A Helical Minibinder Against the Ribosomal Silencing Factor RsfS

RsfS is a bacterial protein that binds the large ribosomal subunit and keeps it from joining the small one. The target chain has this sequence: MIDFRKLAKESAEIIKEKKGKNILILDVRKISDFTDYLVIASGTSDTHIKTLLNEIDQRLPVNSYKKEIKSKSNWVVLDYGGFVVHIFHEVARKYFNLESNWAKAKEVKIKKRATKRK

Its partner is a 66-residue minibinder with two helices, which starts from this sequence: MLTPEERRRRRERYFQVNDFMFSATMRLAEKLDAAPGLSDEEIRALMAEFEEEVKEIALEYVKAQQ

Backbone model:
């Protein structure tokens, strides 16, 4: 069984590792019937955004249904069905503000794991 | 409830609406940036154009969910 919450968190961790900014995971299961989670993040250049997309595509243990570079590289989308990853150029995100359309969604926290050793 | 194919079709409509909204937003931003010193009347006209684009997108989105 595919754990889309875990995979959404994994994609956010990859984005963070590769210096993506303003990373947000939204649980939309109660307000959407076409996906379960949205991952929204920012990159600083079109090259950076494409790097983030490629890192996720290569490293997640599932294949996306769709990998799309939109609007002259200011916005990229990875569609995994049970979650969708949006990465915007940081300037474009300021104007478009996709997450405002989901004000009722609960945020999934991207908290640091405890620093204790295992 | 929805089949995987029905969910995919709804996601594609969601992607289309977002694409249209993004394009409209960026067109407005470009017009505002390209013409510093716009009069209040010119700004109102640009906002009216944007509002009409957004209304049409919203009507299509609601229709596509039915």
């Amino acid at each position: 069984m595919i754990d889309f919450r875990k995979l959404a968190k994994e994609s956010a961790e990859i984005i963070k590792e590769k210096k993506g900014k303003n990373i947000l995971i939204l649980d939309v299961r109660k307000i959407s019937d076409f996906t379960d989670y949205l991952v929204i993040a920012s990159g600083t250049s079109d090259t950076h955004i494409k790097t983030l997309l490629n890192e996720i595509d290569q490293r997640l243990p599932v294949n996306s249904y769709k990998k799309e570079i939109k609007s002259k590289s200011n916005w990229v989308v990875l569609d995994y069905g049970g979650f969708v990853v949006h990465i915007f150029h940081e300037v474009a995100r300021k104007y478009f503000n996709l997450e405002s359309n989901w004000a009722k969604a609960k945020e999934v926290k991207i908290k640091k794991r405890a620093t204790k050793r295992k | 409830m929805l089949t995987p194919e029905e969910r995919r079709r709804r996601r594609e409509r969601y992607f289309q609406v977002n694409d249209f909204m993004f394009s409209a937003t960026m067109r407005l931003a470009e017009k505002l940036d390209a013409a510093p010193g716009l009069s209040d009347e010119e700004i109102r006209a640009l906002m009216a154009e944007f509002e009409e684009e957004v209304k049409e997108i919203a009507l299509e989105y609601v229709k596509a969910q039915q």

The site on RsfS runs from a loop bearing Asp33, Phe34 and Asp36, across strands that present Lys66, Trp75, Asp79 and His86, to a helical region carrying Ala92, Tyr95, Phe96 and Trp102. The starting binder lays its first helix along this surface, with arginines toward the acidic loop and mostly nonpolar side chains toward the far end.

All structures here are computed, as is every judgment of stronger, weaker or unchanged binding; none is measured. Each mutant is made from the template, the best design so far, and compared with it.

The first mutant carries Q65M, and the computed verdict is that it is inconsequential. Position 65 lies at the end of the binder's second helix, where neither glutamine nor methionine keeps a steady hold on the target. The starting design remains the template.

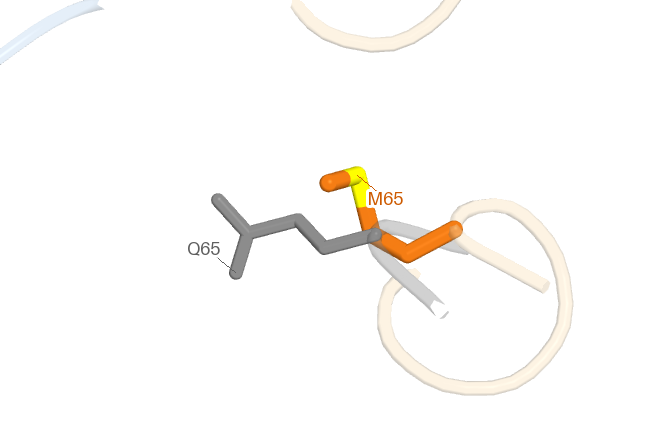
Q65M, with no target residue near enough to draw; close-ups show the old side chain in gray, the new one in orange and target residues in blue. Only one of the repeated predictions is pictured each time, with dashes for its possible hydrogen bonds; the text counts only contacts that most of the models share.

With R7L, the binder is predicted to hold the target far less avidly. In the template, Arg7 of the first helix forms a salt bridge with target Asp36, hydrogen-bonds to the backbone of Asp33 and rests against Phe34 and Thr35. The mutant cannot be placed reliably on RsfS. Leucine offers neither charge nor a side-chain hydrogen-bond donor, which suggests that these polar links help anchor the helix. Arg7 stays.

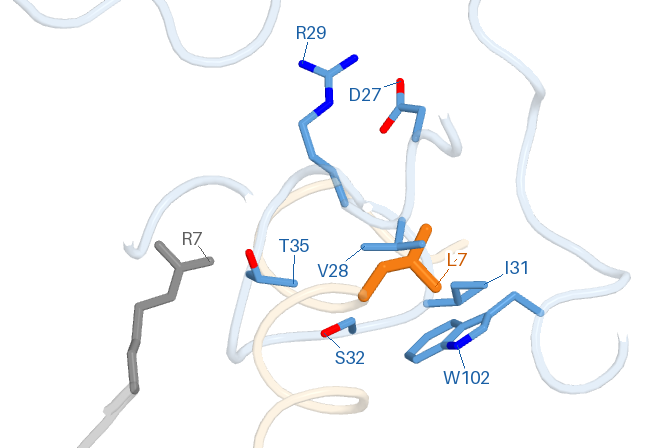
R7L, laid onto the template's pose, near target Arg29, Ile31, Ser32, Thr35 and Trp102.

What M21R, K63R and Q65M together do to predicted binding is strengthen it. On the first helix, Arg21 leans on target Phe96 as methionine did, a role that arginine's long aliphatic stem can fill. Positions 63 and 65, on the second helix, make no lasting contact before or after. Elsewhere, binder Phe15 gains contact with target Lys66, and binder Asn18 with target Phe96. Position 21 is the likeliest contributor, but it is not tested alone. All three substitutions enter the template.

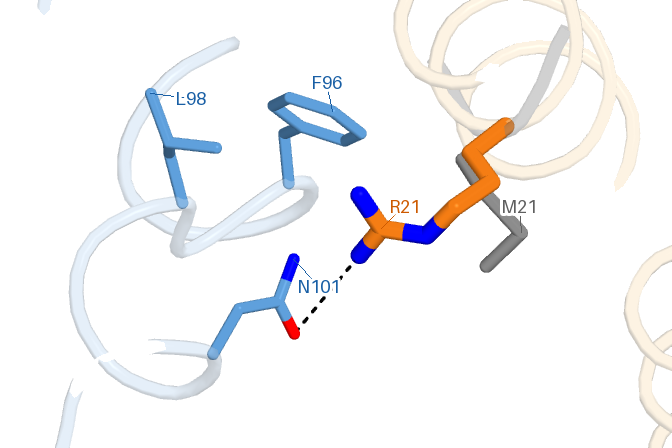
M21R beside target Phe96, Leu98 and Asn101.

Introduced into this binder, R7G, R10Q and T25I are a severe setback for modelled binding. The template's Arg7 and Arg10 pair with target Asp36 and Asp33 respectively, while its Thr25 sits against target Tyr95 and Phe96. No trustworthy complex emerges for the mutant. Removing two positive charges from beside an acidic loop is a plausible cause, consistent with R7L, though a helix-loosening glycine or a bulkier isoleucine may add to the damage. None is retained.

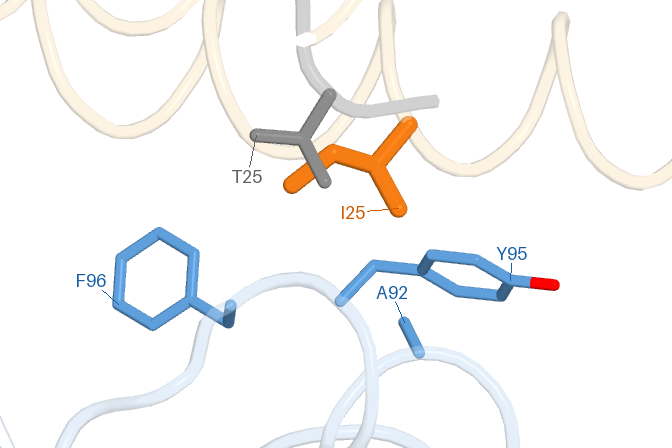
T25I with target Ala92, Tyr95 and Phe96.

Were the binder to take on D19G, the expected result would be weaker binding. Asp19, midway along the first helix, forms a salt bridge with target Lys70, whereas glycine only grazes target Trp75. Binder Glu12 also loses its salt bridge to target Lys66, and binder Tyr14 shifts its hydrogen bond from target His86 to Trp102. New packing against target His86 and Asn74 apparently fails to make up for two lost ion pairs. The template keeps Asp19.

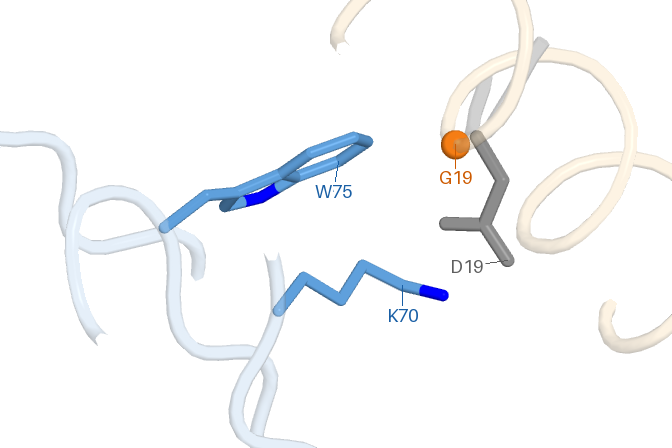
D19G near target Lys70 and Trp75.

As a result of R21E and F22L, predicted affinity falls sharply. The template's Phe22 nestles among target Ser71, Trp75, Phe88, Ala92 and Phe96, and its Arg21 also touches Phe96. The mutant finds no well-defined position. Leucine may be too small to replace a ring in this aromatic pocket, but its effect cannot be separated from the charge reversal next door. Both substitutions are discarded.

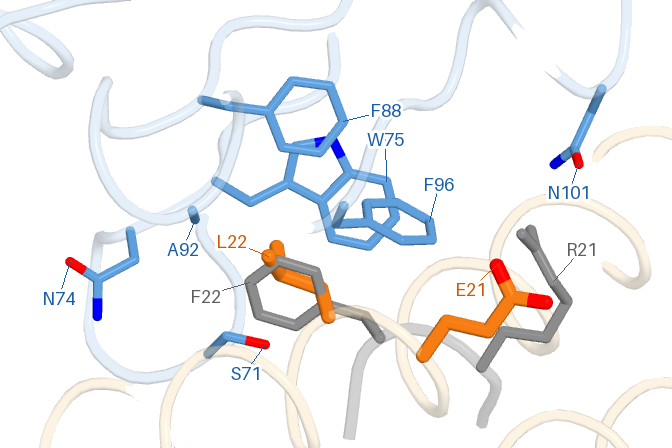
F22L and R21E among target Trp75, Phe88, Ala92, Phe96 and Asn101.

For the mutant with A29I and K55A, the computed verdict is beneficial. Binder Ala29, late in the first helix, reaches only target Tyr95, while isoleucine reaches Val91 and Ala92 as well. Position 55, on the second helix, has no steady contact in either form. Binder Arg21 gains a hydrogen bond to the backbone of target Phe96, and binder Phe22 and Met26 meet target Asn74, although binder Asp19 stops packing against target Lys70. Fuller coverage of a nonpolar patch probably explains the gain, but the two substitutions are judged, and carried forward, as a pair.

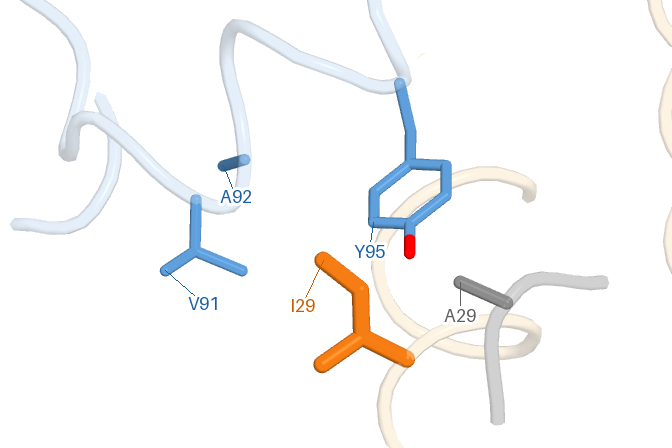
A29I facing target Val91, Ala92 and Tyr95.

With F15H, the binder is expected to bind more avidly. Phe15 of the first helix lies over target Val77, Asp79 and Val84, setting a nonpolar ring beside a carboxylate. Histidine gives up the valines, touches target Lys66 and hydrogen-bonds to Asp79. Meanwhile binder Arg7 trades its contacts with target Thr35 for packing on Asp33, and binder Asp19 comes near the like charge of target Glu68. Supplying a polar partner for Asp79 seems to outweigh any such costs. His15 joins the template.

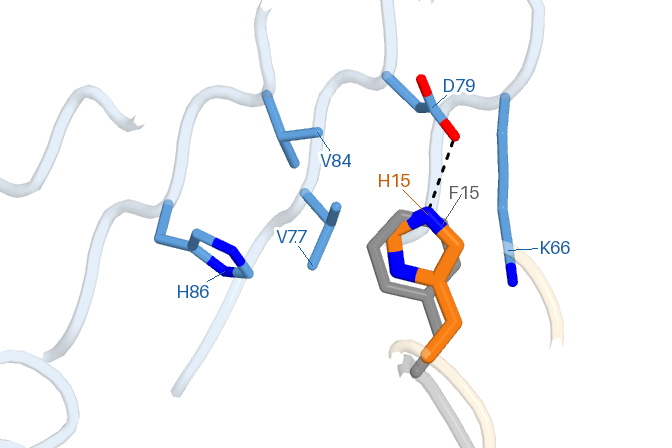
F15H with target Lys66, Val77, Asp79, Val84 and His86.

What A58L does to computed binding is leave it about as it is. Neither alanine nor leucine at this second-helix position engages the target steadily, so the added bulk has no evident partner on RsfS in this mutant. The template is unchanged.

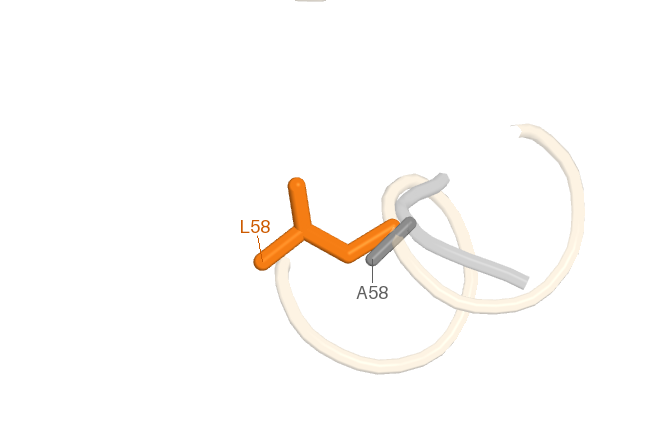
A58L, with no target residue near enough to draw.

Introduced into the template, V17S is a predicted improvement for binding. Position 17 belongs to the first helix, but neither valine nor the smaller, polar serine makes a persistent contact with the target. The contacts do not explain this result. Ser17 is carried forward.

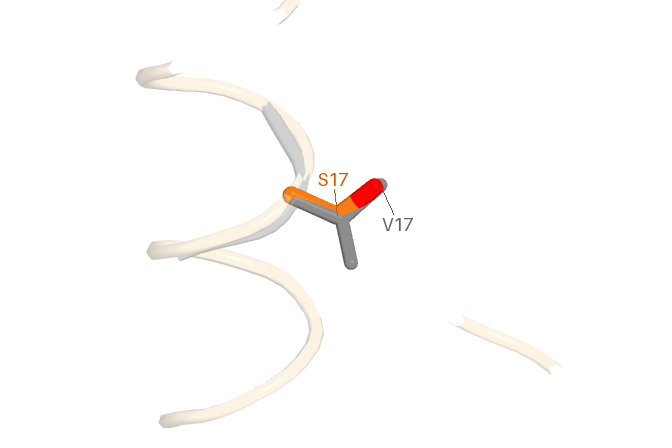
V17S, with no target residue within drawing distance.

Were the binder to adopt I29N and L32F, the modelled result would be a heavy loss of binding. The template's Ile29 covers target Val91, Ala92 and Tyr95, and its Leu32, one helical turn along, also meets Tyr95. The mutant has no dependable bound arrangement. A polar amide may suit this greasy patch poorly, or phenylalanine may crowd the tyrosine. Neither is kept.

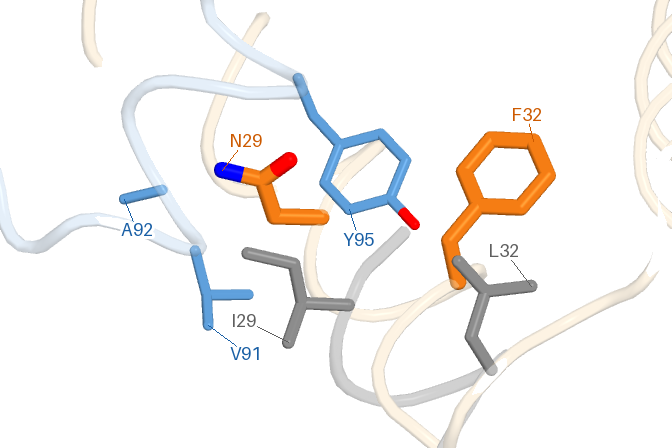
I29N and L32F, laid onto the template's pose, beside target Val91, Ala92 and Tyr95.

As a result of R7W and F50V, computed affinity drops steeply. The template's Arg7 still holds target Asp36 and the Asp33 backbone, and its Phe50 reaches from the second helix to target Tyr95. Where the mutant would sit is uncertain. Tryptophan, like leucine and glycine before it, cannot form the salt bridge, which points to a need for charge at position 7 that bulk cannot meet. Shrinking residue 50 may also contribute. The template stands.

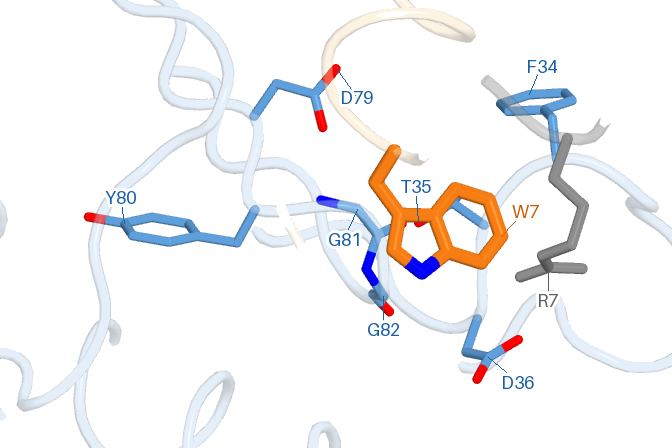
R7W, laid onto the template's pose, near target Phe34, Thr35, Asp36 and Asp79.

On the mutant combining R21I, F22L and M26Q, the predicted verdict is strongly detrimental. In the current template, Arg21 hydrogen-bonds to target Asn101 and to the backbone of Phe96 and Asn97. Binder Phe22 contacts target Lys70, Ser71, Asn74, Trp75 and Phe96, and binder Met26 touches Asn74. The mutant yields no convincing complex. Isoleucine cannot reproduce arginine's hydrogen bonds, and F22L again accompanies a large loss, though no single substitution can be blamed. All three are dropped.

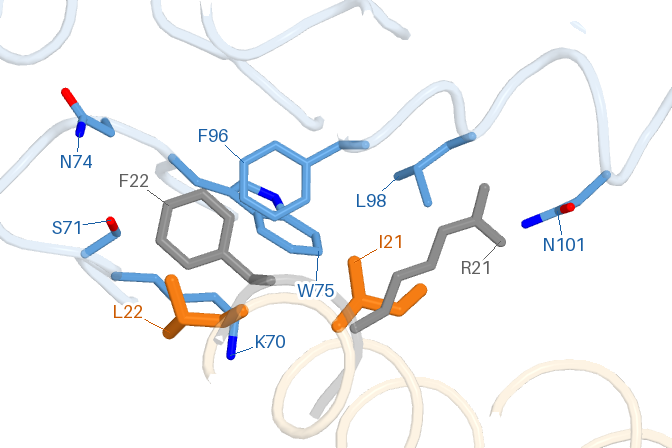
F22L and R21I among target Lys70, Asn74, Trp75, Phe96 and Asn101.

With R10K and Y14W, the prediction is that the binder holds RsfS much less avidly. Lys10 preserves arginine's salt bridge to target Asp33 and adds contact with Phe34. Binder Tyr14 fits among target Phe34, His86 and Trp102 and hydrogen-bonds to His86. Tryptophan extends to target Leu38, Val84 and Leu98 but lacks that bond. Farther along, binder Met26 and Leu28 lose touch with target Asn74 and Tyr95 respectively. The larger ring may sacrifice a specific bond and unseat the helix, although the lysine cannot be ruled out. More local contact evidently need not mean a better fit, and neither substitution is retained.

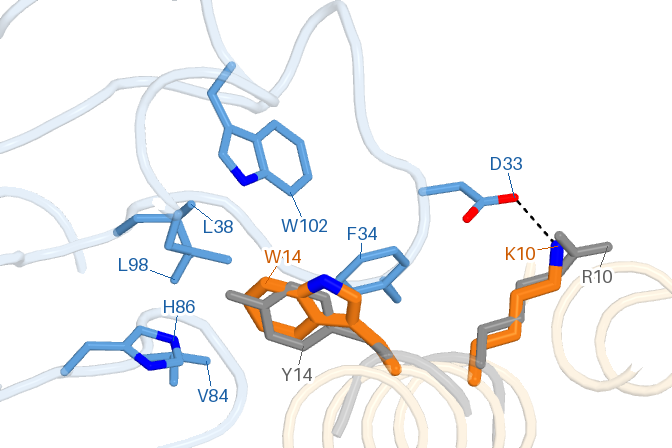
Y14W and R10K with target Asp33, Phe34, Leu38, His86, Leu98 and Trp102.

What F20L, F50Y, A58L and Y61F do to modelled binding is strengthen it. Position 20, on the first helix, has no steady target contact either way. On the second helix, Tyr50 hydrogen-bonds to the backbone of target Tyr95, where phenylalanine simply packed against that residue. Binder Leu58 now meets target Asn101, and binder Phe61 settles on target Phe34, which tyrosine only brushed. Binder Met65 also reaches Phe34, while Ile29 loses target Val91. The second helix thus appears to join the interface more fully. Since A58L alone was neutral on an earlier template, any benefit from it probably depends on its surroundings. All four substitutions are carried forward.

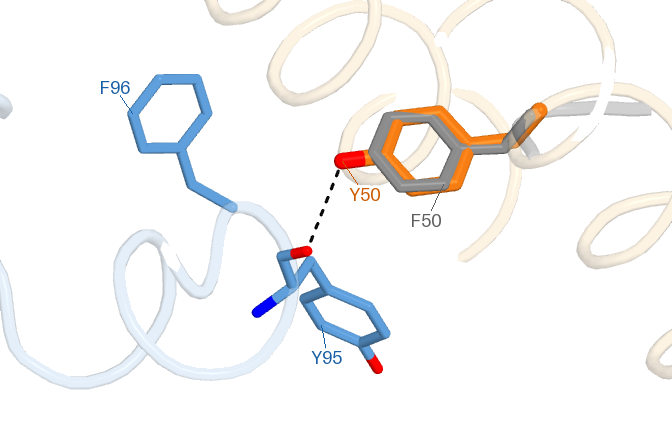
F50Y beside target Tyr95 and Phe96.

Introduced together, Y14E, N18F and T25S are a major setback for predicted binding. All three first-helix positions face target rings in the template: Tyr14 meets Phe34, His86 and Trp102, Asn18 meets Trp75 and Phe96, and Thr25 meets Tyr95 and Phe96. The mutant cannot be positioned with confidence. A carboxylate in the tyrosine's pocket, crowding at 18 and a missing methyl group at 25 are all possible causes. The template is kept.

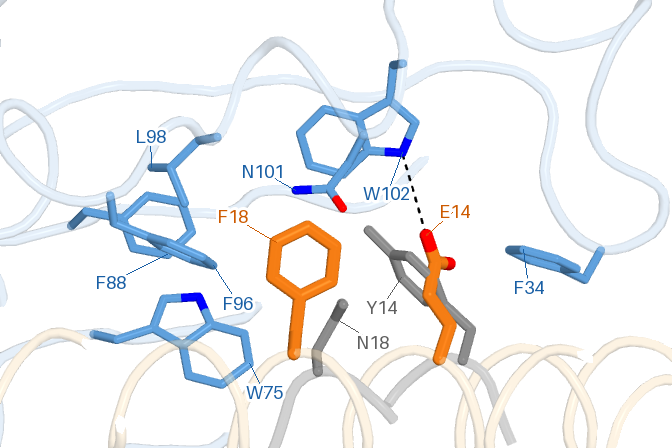
N18F and Y14E among target Phe34, Trp75, Phe88, Phe96 and Trp102.

The best design is therefore the template carrying F15H, V17S, F20L, M21R, A29I, F50Y, K55A, A58L, Y61F, K63R and Q65M. It is predicted to bind far better than the starting design, and its interface is modelled with confidence. Its sequence is: MLTPEERRRRRERYHQSNDLRFSATMRLIEKLDAAPGLSDEEIRALMAEYEEEVAEILLEFVRAMQ

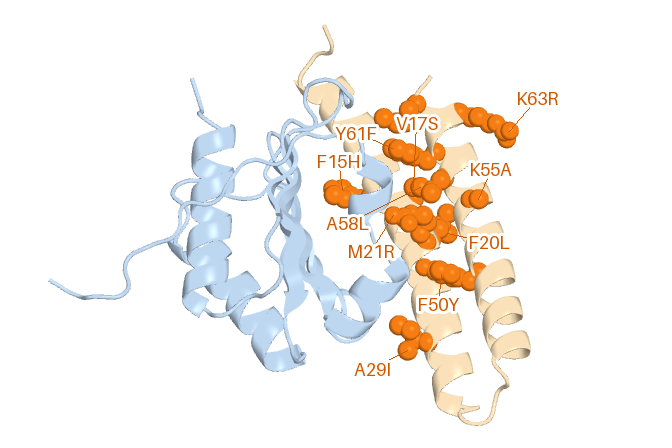
The whole final complex, with the target in pale blue, the binder in pale orange and the side chains that differ from the start as orange spheres.

The predictions favor a binder whose first helix matches charges at one end of the site and covers aromatic and nonpolar surface at the other. At the charged end, binder Arg7, Arg10 and Arg11 pair with target Asp36, Asp33 and Asp79 respectively, and binder Glu12 and Asp19 answer target Lys66 and Lys70. Single substitutions give the clearest support for arginine at 7, aspartate at 19 and a hydrogen-bonding histidine at 15. Serine is also preferred to valine at 17, for no visible reason.

The remaining preferences are inferred from combined substitutions and are less certain. They are tyrosine at 14 to bond with target His86, arginine at 21 beside target Phe96 and Asn101, phenylalanine at 22 against target Trp75, Phe88 and Phe96, and aliphatic side chains at 29 and 32 around target Tyr95. Asparagine at 18 and threonine at 25 are best left in place, while Tyr50, Leu58 and Phe61 let the binder's second helix widen the interface. The predictions argue against stripping positive charge from beside the acidic loop, shrinking the ring at 22, putting a larger or acidic residue at 14, and turning a polar side chain toward the nonpolar patch at 29.